# Redesigning a minibinder against a bacterial helix-turn-helix protein

The surface in question lies on a bacterial helix-turn-helix protein and is formed by helical stretches and the loops beside them. It mixes a phenylalanine and prolines with charged side chains and neutral polar ones. The binder is a 67-residue minibinder with two helices.

Target sequence: MRQTQSSTQWRAMPFPEQLFSLRKARNLSQKALAEMVKVHVTQIQRYETGQIQPNLAVLKRLAIALNVSADTLIFDEHERAPKDEGVRLILQALDEFTPEELATVKNVLQGLVLQHQARRWANAS

Starting binder: SPMIRRKIRALEIMIAQRRRNIRMLESLIAAGKGDIPEIKKLLAQTKSDLKDDQEDHAFFKRALAAQ

Modelled complex:
Amino acid sequence: MRQTQSSTQWRAMPFPEQLFSLRKARNLSQKALAEMVKVHVTQIQRYETGQIQPNLAVLKRLAIALNVSADTLIFDEHERAPKDEGVRLILQALDEFTPEELATVKNVLQGLVLQHQARRWANAS
Amino acid sequence: SPMIRRKIRALEIMIAQRRRNIRMLESLIAAGKGDIPEIKKLLAQTKSDLKDDQEDHAFFKRALAAQ
Repeated sequence: MRQTQSSTQWRAMPFPEQLFSLRKARNLSQKALAEMVKVHVTQIQRYETGQIQPNLAVLKRLAIALNVSADTLIFDEHERAPKDEGVRLILQALDEFTPEELATVKNVLQGLVLQHQARRWANAS
Repeated sequence: SPMIRRKIRALEIMIAQRRRNIRMLESLIAAGKGDIPEIKKLLAQTKSDLKDDQEDHAFFKRALAAQ
């Protein structure tokens, strides 16, 4: 059935643009990516023109092949939520915090992010 | 489709950059500057990437025309 979604919804989704950008960043042809994820090249072409969406199994293989999380393929940068559901719920609760409480939270989070990055730098060869 | 047009424009920019890099590598070879065998390897790789970009460009141009 060709009328499962409106054509407007297909053009509004970021997936075709994210797929194209990630594939080109890795210098992969459409055929090479299709081979990596075990689909026909016309499927990659249809994904990148917005004609179809991958099912979950193909989406997972695309994320693996491109070395990204699945949310990178589904959301643009301003639509992305944190991967951890608990973290997402905590961030939503912050809408009720006072400015002073938010400043404290921001300071703590900035410190933890720096500790994480410092650990990564210390472990890099 | 604005989405397809954005991809075509991005590919035109990528193609222009590939061609500039090819000219730079060819200039180094002609001047005898640098590690010539490695520069020739990079040149071949860049020409292959240009071909891939040109094939993508042709595909999206056809896809736009089919709209």

All structures and binding effects here are model predictions, so experiments might show something different. Each mutant is made from the best design so far, which I call the template, and is compared with it. The first template is the starting binder, which cannot be placed on the target with any confidence.

1. With M3F, the binder's predicted affinity holds about steady. This substitution in helix 1 trades a flexible hydrophobic side chain for an aromatic one. Neither version settles into a reliable binding position, so there are no contacts to interpret, and the template keeps Met3.

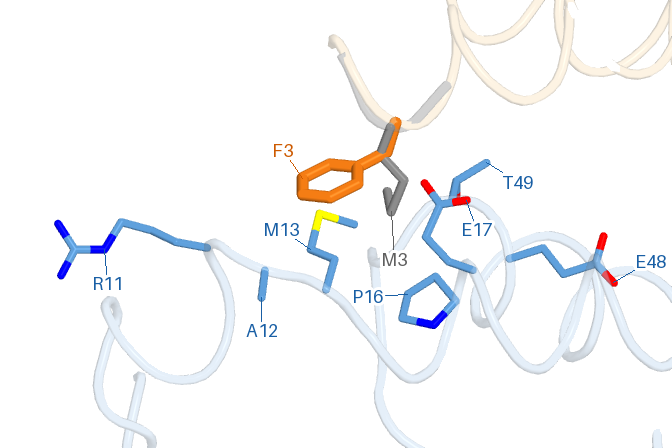
M3F near target Arg11, Ala12, Met13, Pro16, Glu17, Glu48 and Thr49, with the old side chain gray, the new one orange and target residues blue. Dashes in these pictures mark polar contacts in a single prediction; a bond that most other predictions lack is treated as absent in the text.

2. K7M is predicted to make the binder far more potent at binding than the template. The binder now has a defined position, with Met7 of helix 1 lying against target Pro16, Glu17 and Phe20. Methionine is nearly as long as lysine but uncharged, so it can probably cover the proline and phenylalanine rings without the cost of burying a charge. This mutant becomes the template.

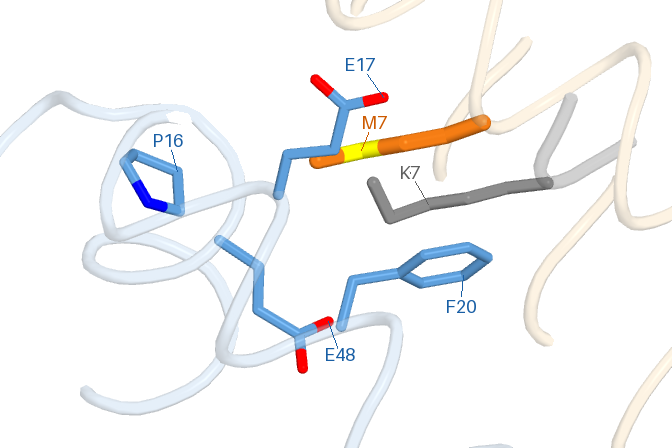
K7M with target Pro16, Glu17, Phe20 and Glu48.

3. In the model, D49F renders the binder stickier toward the target. Binder position 49, in helix 2, rests against target Asn27 both before and after. Since the partner is the same, the gain may come from laying a broad ring against the asparagine, or from taking a charge out of a partly covered spot. Phe49 is carried forward.

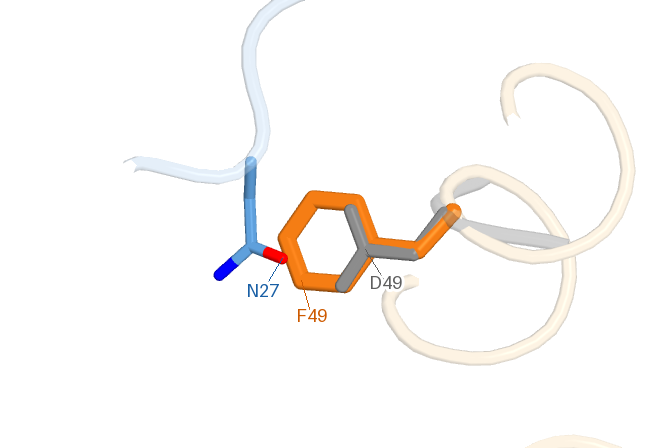
D49F beside target Asn27.

4. L11F+D53M is predicted to weaken binding greatly. In the template, binder Leu11 in helix 1 touches target Phe20 and Lys24, while binder Asp53 in helix 2 forms a salt bridge with that same lysine. The mutant can no longer be placed reliably. Methionine cannot replace the charge pair, and phenylalanine may crowd the leucine's space, but this mutant cannot separate the two effects. Both substitutions are dropped.

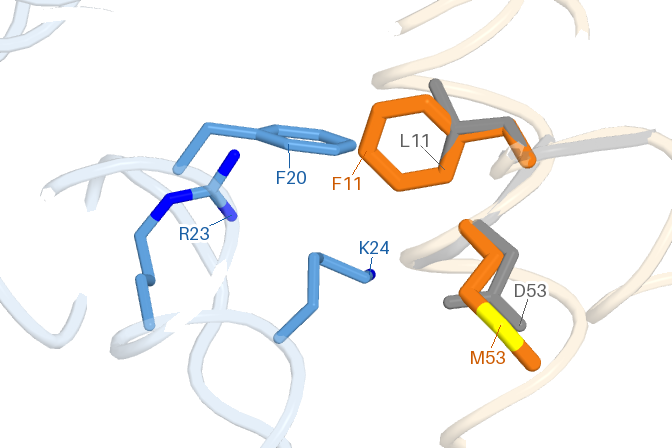
L11F+D53M laid onto the template's pose, with target Phe20, Arg23 and Lys24.

5. Following L11A, the modelled complex is less stable. Alanine is too short to keep the leucine's contacts with target Phe20 and Lys24. The neighboring binder residue Ala10 picks up a contact with Phe20, but a methyl group is apparently a poor replacement for the hydrophobic bulk that is lost. Leu11 stays.

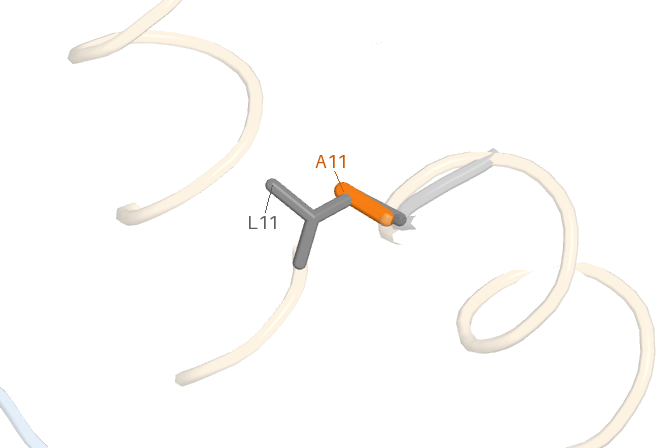
L11A, with the old binder laid onto the new pose and no target residue close enough to draw.

6. When the binder is modified by F59L, its computed affinity falls. Binder Phe59 in helix 2 spans target Gln45 and Thr49, whereas leucine reaches only Gln45. Elsewhere, binder Ala63 meets target Thr49, and binder Met7 exchanges target Pro16 for Glu48. These adjustments do not seem to make up for the reach of the ring, so the template is unchanged.

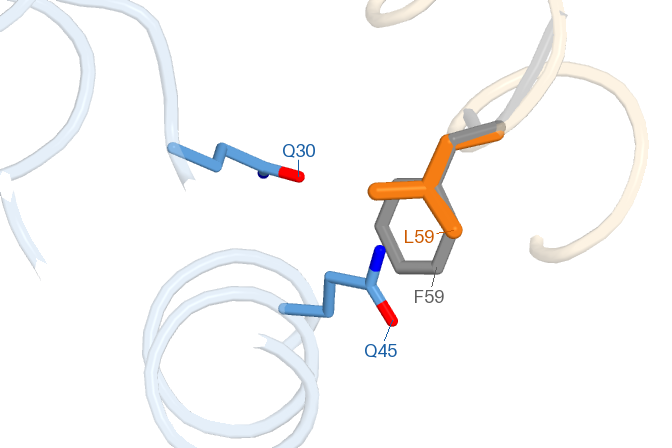
F59L with target Gln30 and Gln45, the old binder laid onto the new pose.

7. F59T is expected to leave the binder less potent at binding than the template. The small, polar threonine also keeps target Gln45 and loses Thr49, and the binder shifts, with its Ala63 again meeting Thr49. Two chemically different replacements give up the same contact, which suggests that the size and flat shape of phenylalanine matter here. Phe59 is retained.

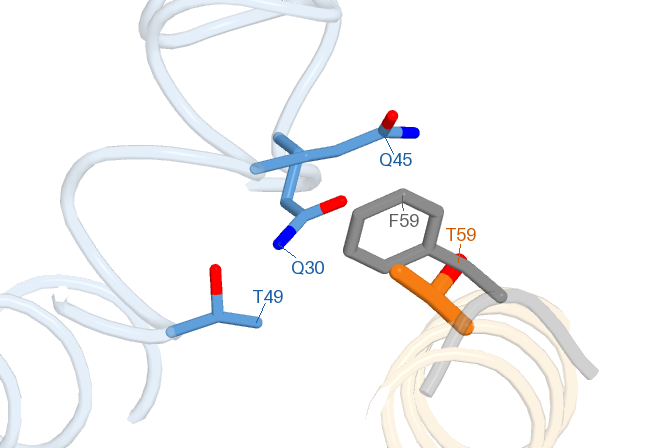
F59T with target Gln30, Gln45 and Thr49.

8. As modelled, D56K makes the binder far less sticky toward the target. Binder Asp56 in helix 2 forms salt bridges with target Arg23 and Lys24, and with lysine in its place no dependable binding position emerges. Reversing the charge removes that attraction and probably adds repulsion. The template keeps Asp56.

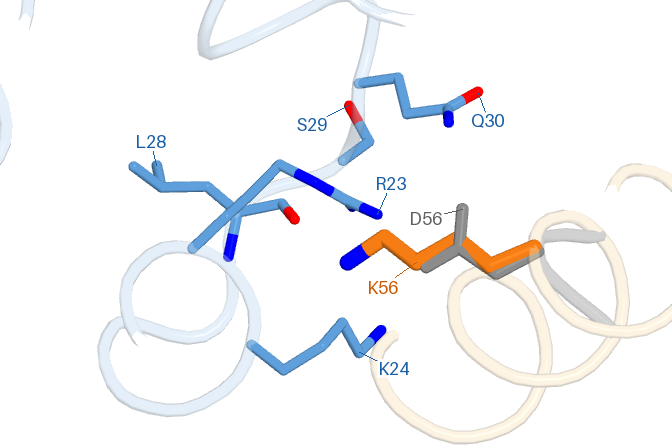
D56K laid onto the template's pose, with target Arg23, Lys24, Leu28, Ser29 and Gln30.

9. A31K+A63H is predicted to strengthen binding. Near the end of helix 2, binder Ala63 only grazes target Thr49, while the larger histidine sits properly against it. Binder position 31, in helix 1, has no lasting target contact as either alanine or lysine. The histidine offers the more visible explanation, but neither substitution is tested alone, so the credit belongs to the pair. Both enter the template.

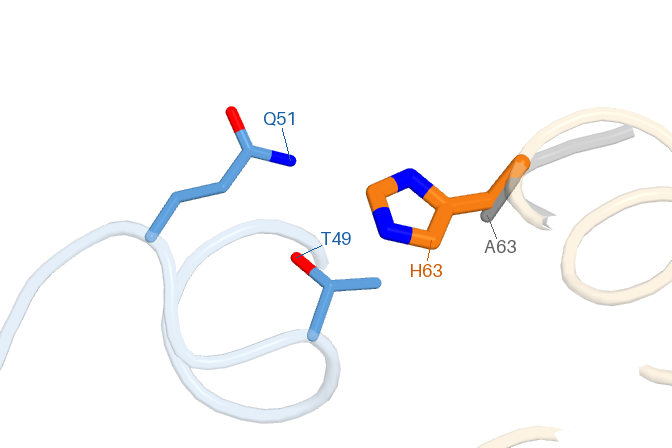
A63H with target Thr49 and Gln51.

10. Following E38K, the complex is computed to be more stable. This substitution reverses a charge in helix 2, and the binder shifts on the target. Neither Glu38 nor Lys38 makes a persistent contact across the interface, so direct contacts do not explain the gain. Lys38 is carried forward.

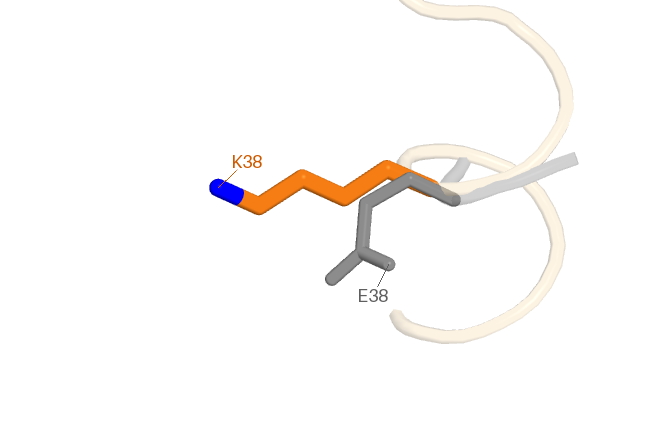
E38K, with no target residue near enough to draw.

11. With F60A+H63T, predicted affinity falls sharply. In the current template, binder Phe60 in helix 2 nestles against target Phe20, Glu48 and Thr49, and binder His63 touches Thr49 and Gln51. Ala60 holds none of its predecessor's contacts, and Thr63 keeps only Thr49. Binder Leu11 also loses target Lys24, although binder Met3 gains Thr49. Removing both rings probably leaves this end of the interface poorly filled, and the mutant is discarded.

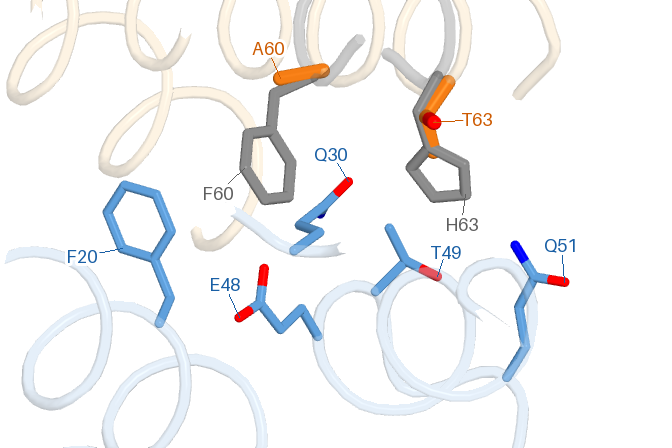
F60A+H63T with target Phe20, Gln30, Glu48, Thr49 and Gln51.

12. F49L+F60L is predicted to render the binder less potent at binding than the template. Binder Leu49 still lies against target Asn27, but Leu60 only brushes Phe20 and Thr49 and no longer reaches Glu48. The contact of binder Leu11 with target Lys24 goes too, as does a hydrogen bond from binder Arg18 to target Asn27. The contacts hint that leucine is too small for position 60, though a cost at 49 cannot be excluded. Both phenylalanines stay.

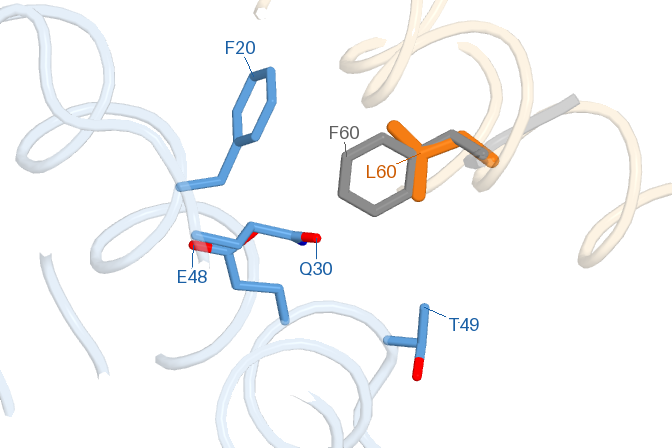
F60L with target Phe20, Gln30, Glu48 and Thr49.

13. In the model, D53I leaves the binder much less sticky. The salt bridge from binder Asp53 to target Lys24 gives way to a glancing contact from isoleucine, which cannot balance the lysine's charge. This single substitution suggests that losing the same bridge could account for much of the drop in mutant 4, although it tells us nothing about L11F. Asp53 is kept.

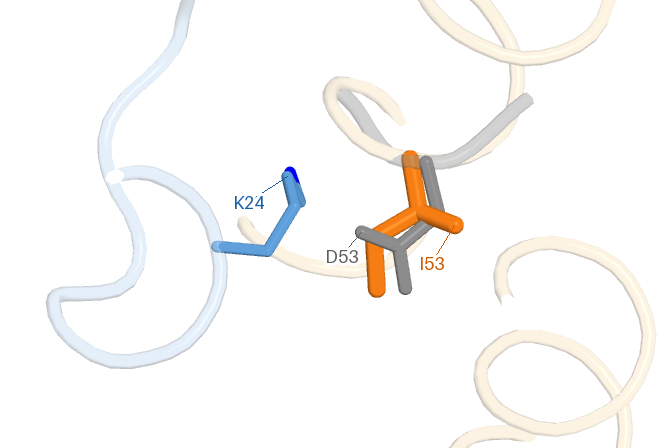
D53I beside target Lys24.

14. D56Q is predicted to weaken binding severely. Glutamine is polar and can form hydrogen bonds, but it has no charge to pair with target Arg23 and Lys24, and the binder loses its defined position. Repulsion is therefore unlikely to be the whole explanation for D56K, since a neutral residue is also very costly. The template stands.

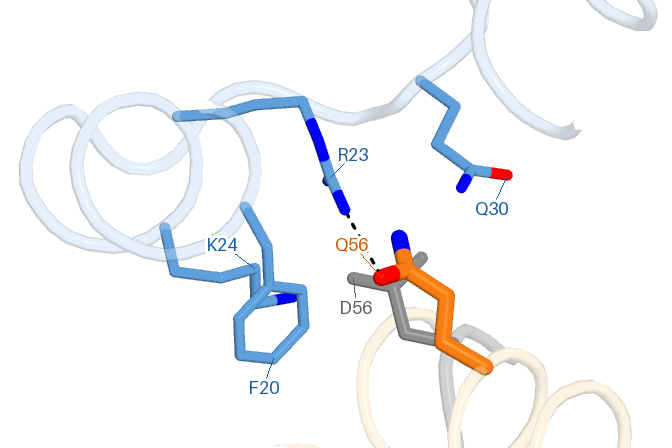
D56Q with target Phe20, Arg23, Lys24 and Gln30.

15. Following D52T, the modelled complex is about equally stable. Binder Asp52 in helix 2 leans on target Ser29, and threonine does the same. Unlike its neighbor Asp53, this aspartate forms no salt bridge with the target, which may be why its charge can go at no clear cost. With no gain, the template keeps Asp52.

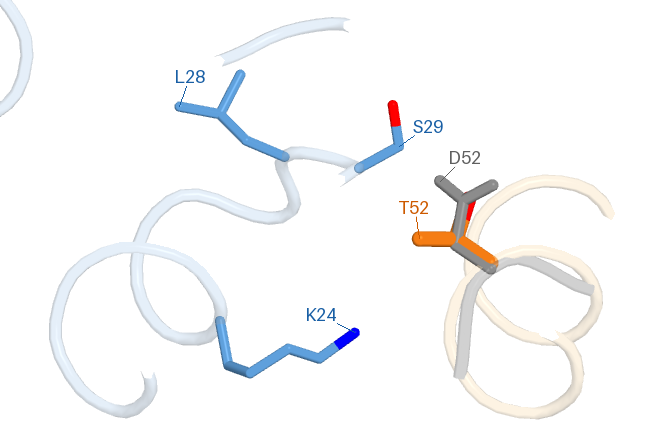
D52T with target Lys24, Leu28 and Ser29.

16. When D52N is introduced, computed affinity stays roughly where it is. Asparagine has nearly the shape of aspartate without the charge, and it preserves the contact with target Ser29. Together with the threonine result, this suggests that a small polar side chain is enough here. The substitution is not adopted.

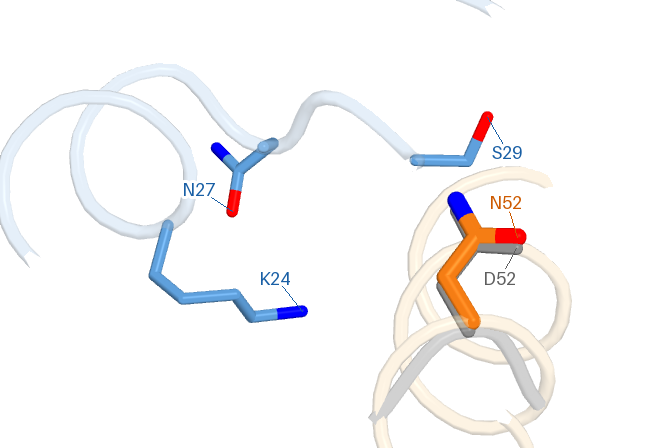
D52N with target Lys24, Asn27 and Ser29.

17. D56S is expected to make the binder far less potent at binding than the template. Serine's short hydroxyl side chain cannot reproduce the salt bridges to target Arg23 and Lys24, and the binder's placement again becomes uncertain. A small replacement fares badly just as the longer ones do, so missing charge is a likelier cause than crowding. Asp56 remains.

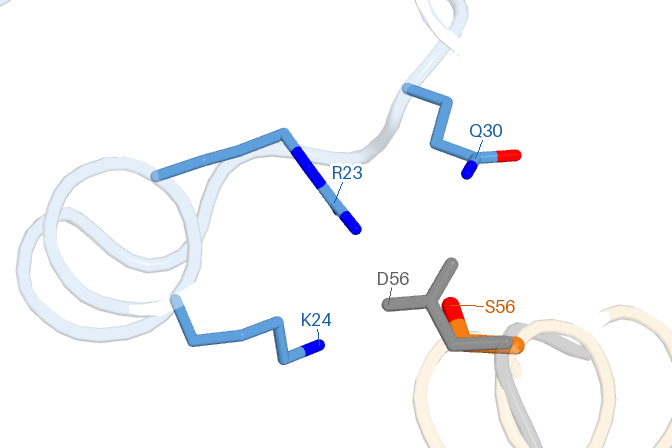
D56S laid onto the template's pose, with target Arg23, Lys24 and Gln30.

18. As computed, F49I+D56G renders the binder far less sticky. Isoleucine replaces the ring that lies against target Asn27, glycine removes the carboxylate that pairs with Arg23 and Lys24, and no trustworthy binding position is found. Glycine may also loosen helix 2. Given the other substitutions at binder position 56, losing the aspartate could be sufficient, and the effect of F49I remains unknown. Neither is kept.

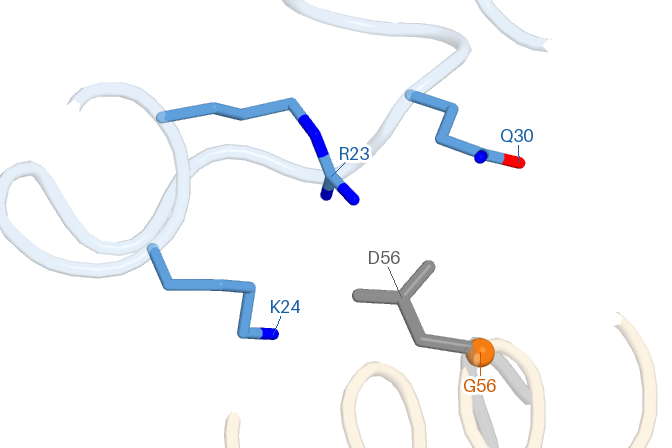
D56G laid onto the template's pose, with target Arg23, Lys24 and Gln30.

The best design overall is mutant 10, which carries K7M+A31K+E38K+D49F+A63H. It is predicted to bind far better than the starting binder, and its interface is modelled with confidence.

Final binder: SPMIRRMIRALEIMIAQRRRNIRMLESLIAKGKGDIPKIKKLLAQTKSFLKDDQEDHAFFKRHLAAQ

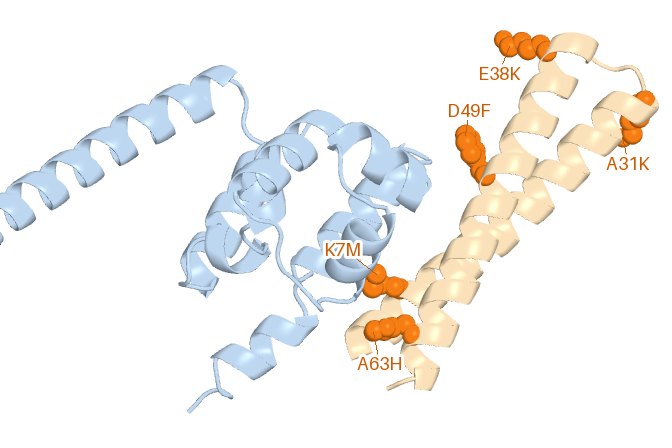
The whole final complex, with the target pale blue, the binder pale orange and side chains that differ from the start as orange spheres.

So what does this target want? The predictions favor hydrophobic cover around target Phe20, together with negative charge facing target Arg23 and Lys24. The cover comes from binder Met7, Leu11 and Phe60, and the charge from binder Asp53 and Asp56. Around that core, the predictions favor rings: binder Phe49 against target Asn27, and binder Phe59 across Gln45 and Thr49. Binder His63 extends the interface to target Gln51, although its benefit is seen only together with Lys31.

The final model also has binder Met3 against target Pro14, Pro16 and Glu17, binder Ile4 against Thr49 and binder Met14 against Lys24. Binder Arg6 forms a salt bridge with target Glu17, and binder Arg18 a hydrogen bond with Asn27. How much these contacts contribute is not established. Binder position 52 accepts aspartate, threonine or asparagine, and lysine is favored over glutamate at 38 for reasons the contacts do not reveal.

On the binder, the predictions argue against lysine at 7, against shrinking Leu11 or Phe59, and probably against shrinking Phe60, which is changed only in double mutants. Above all, they favor keeping Asp53 and Asp56, since every mutant that replaces either suffers a large loss of predicted binding.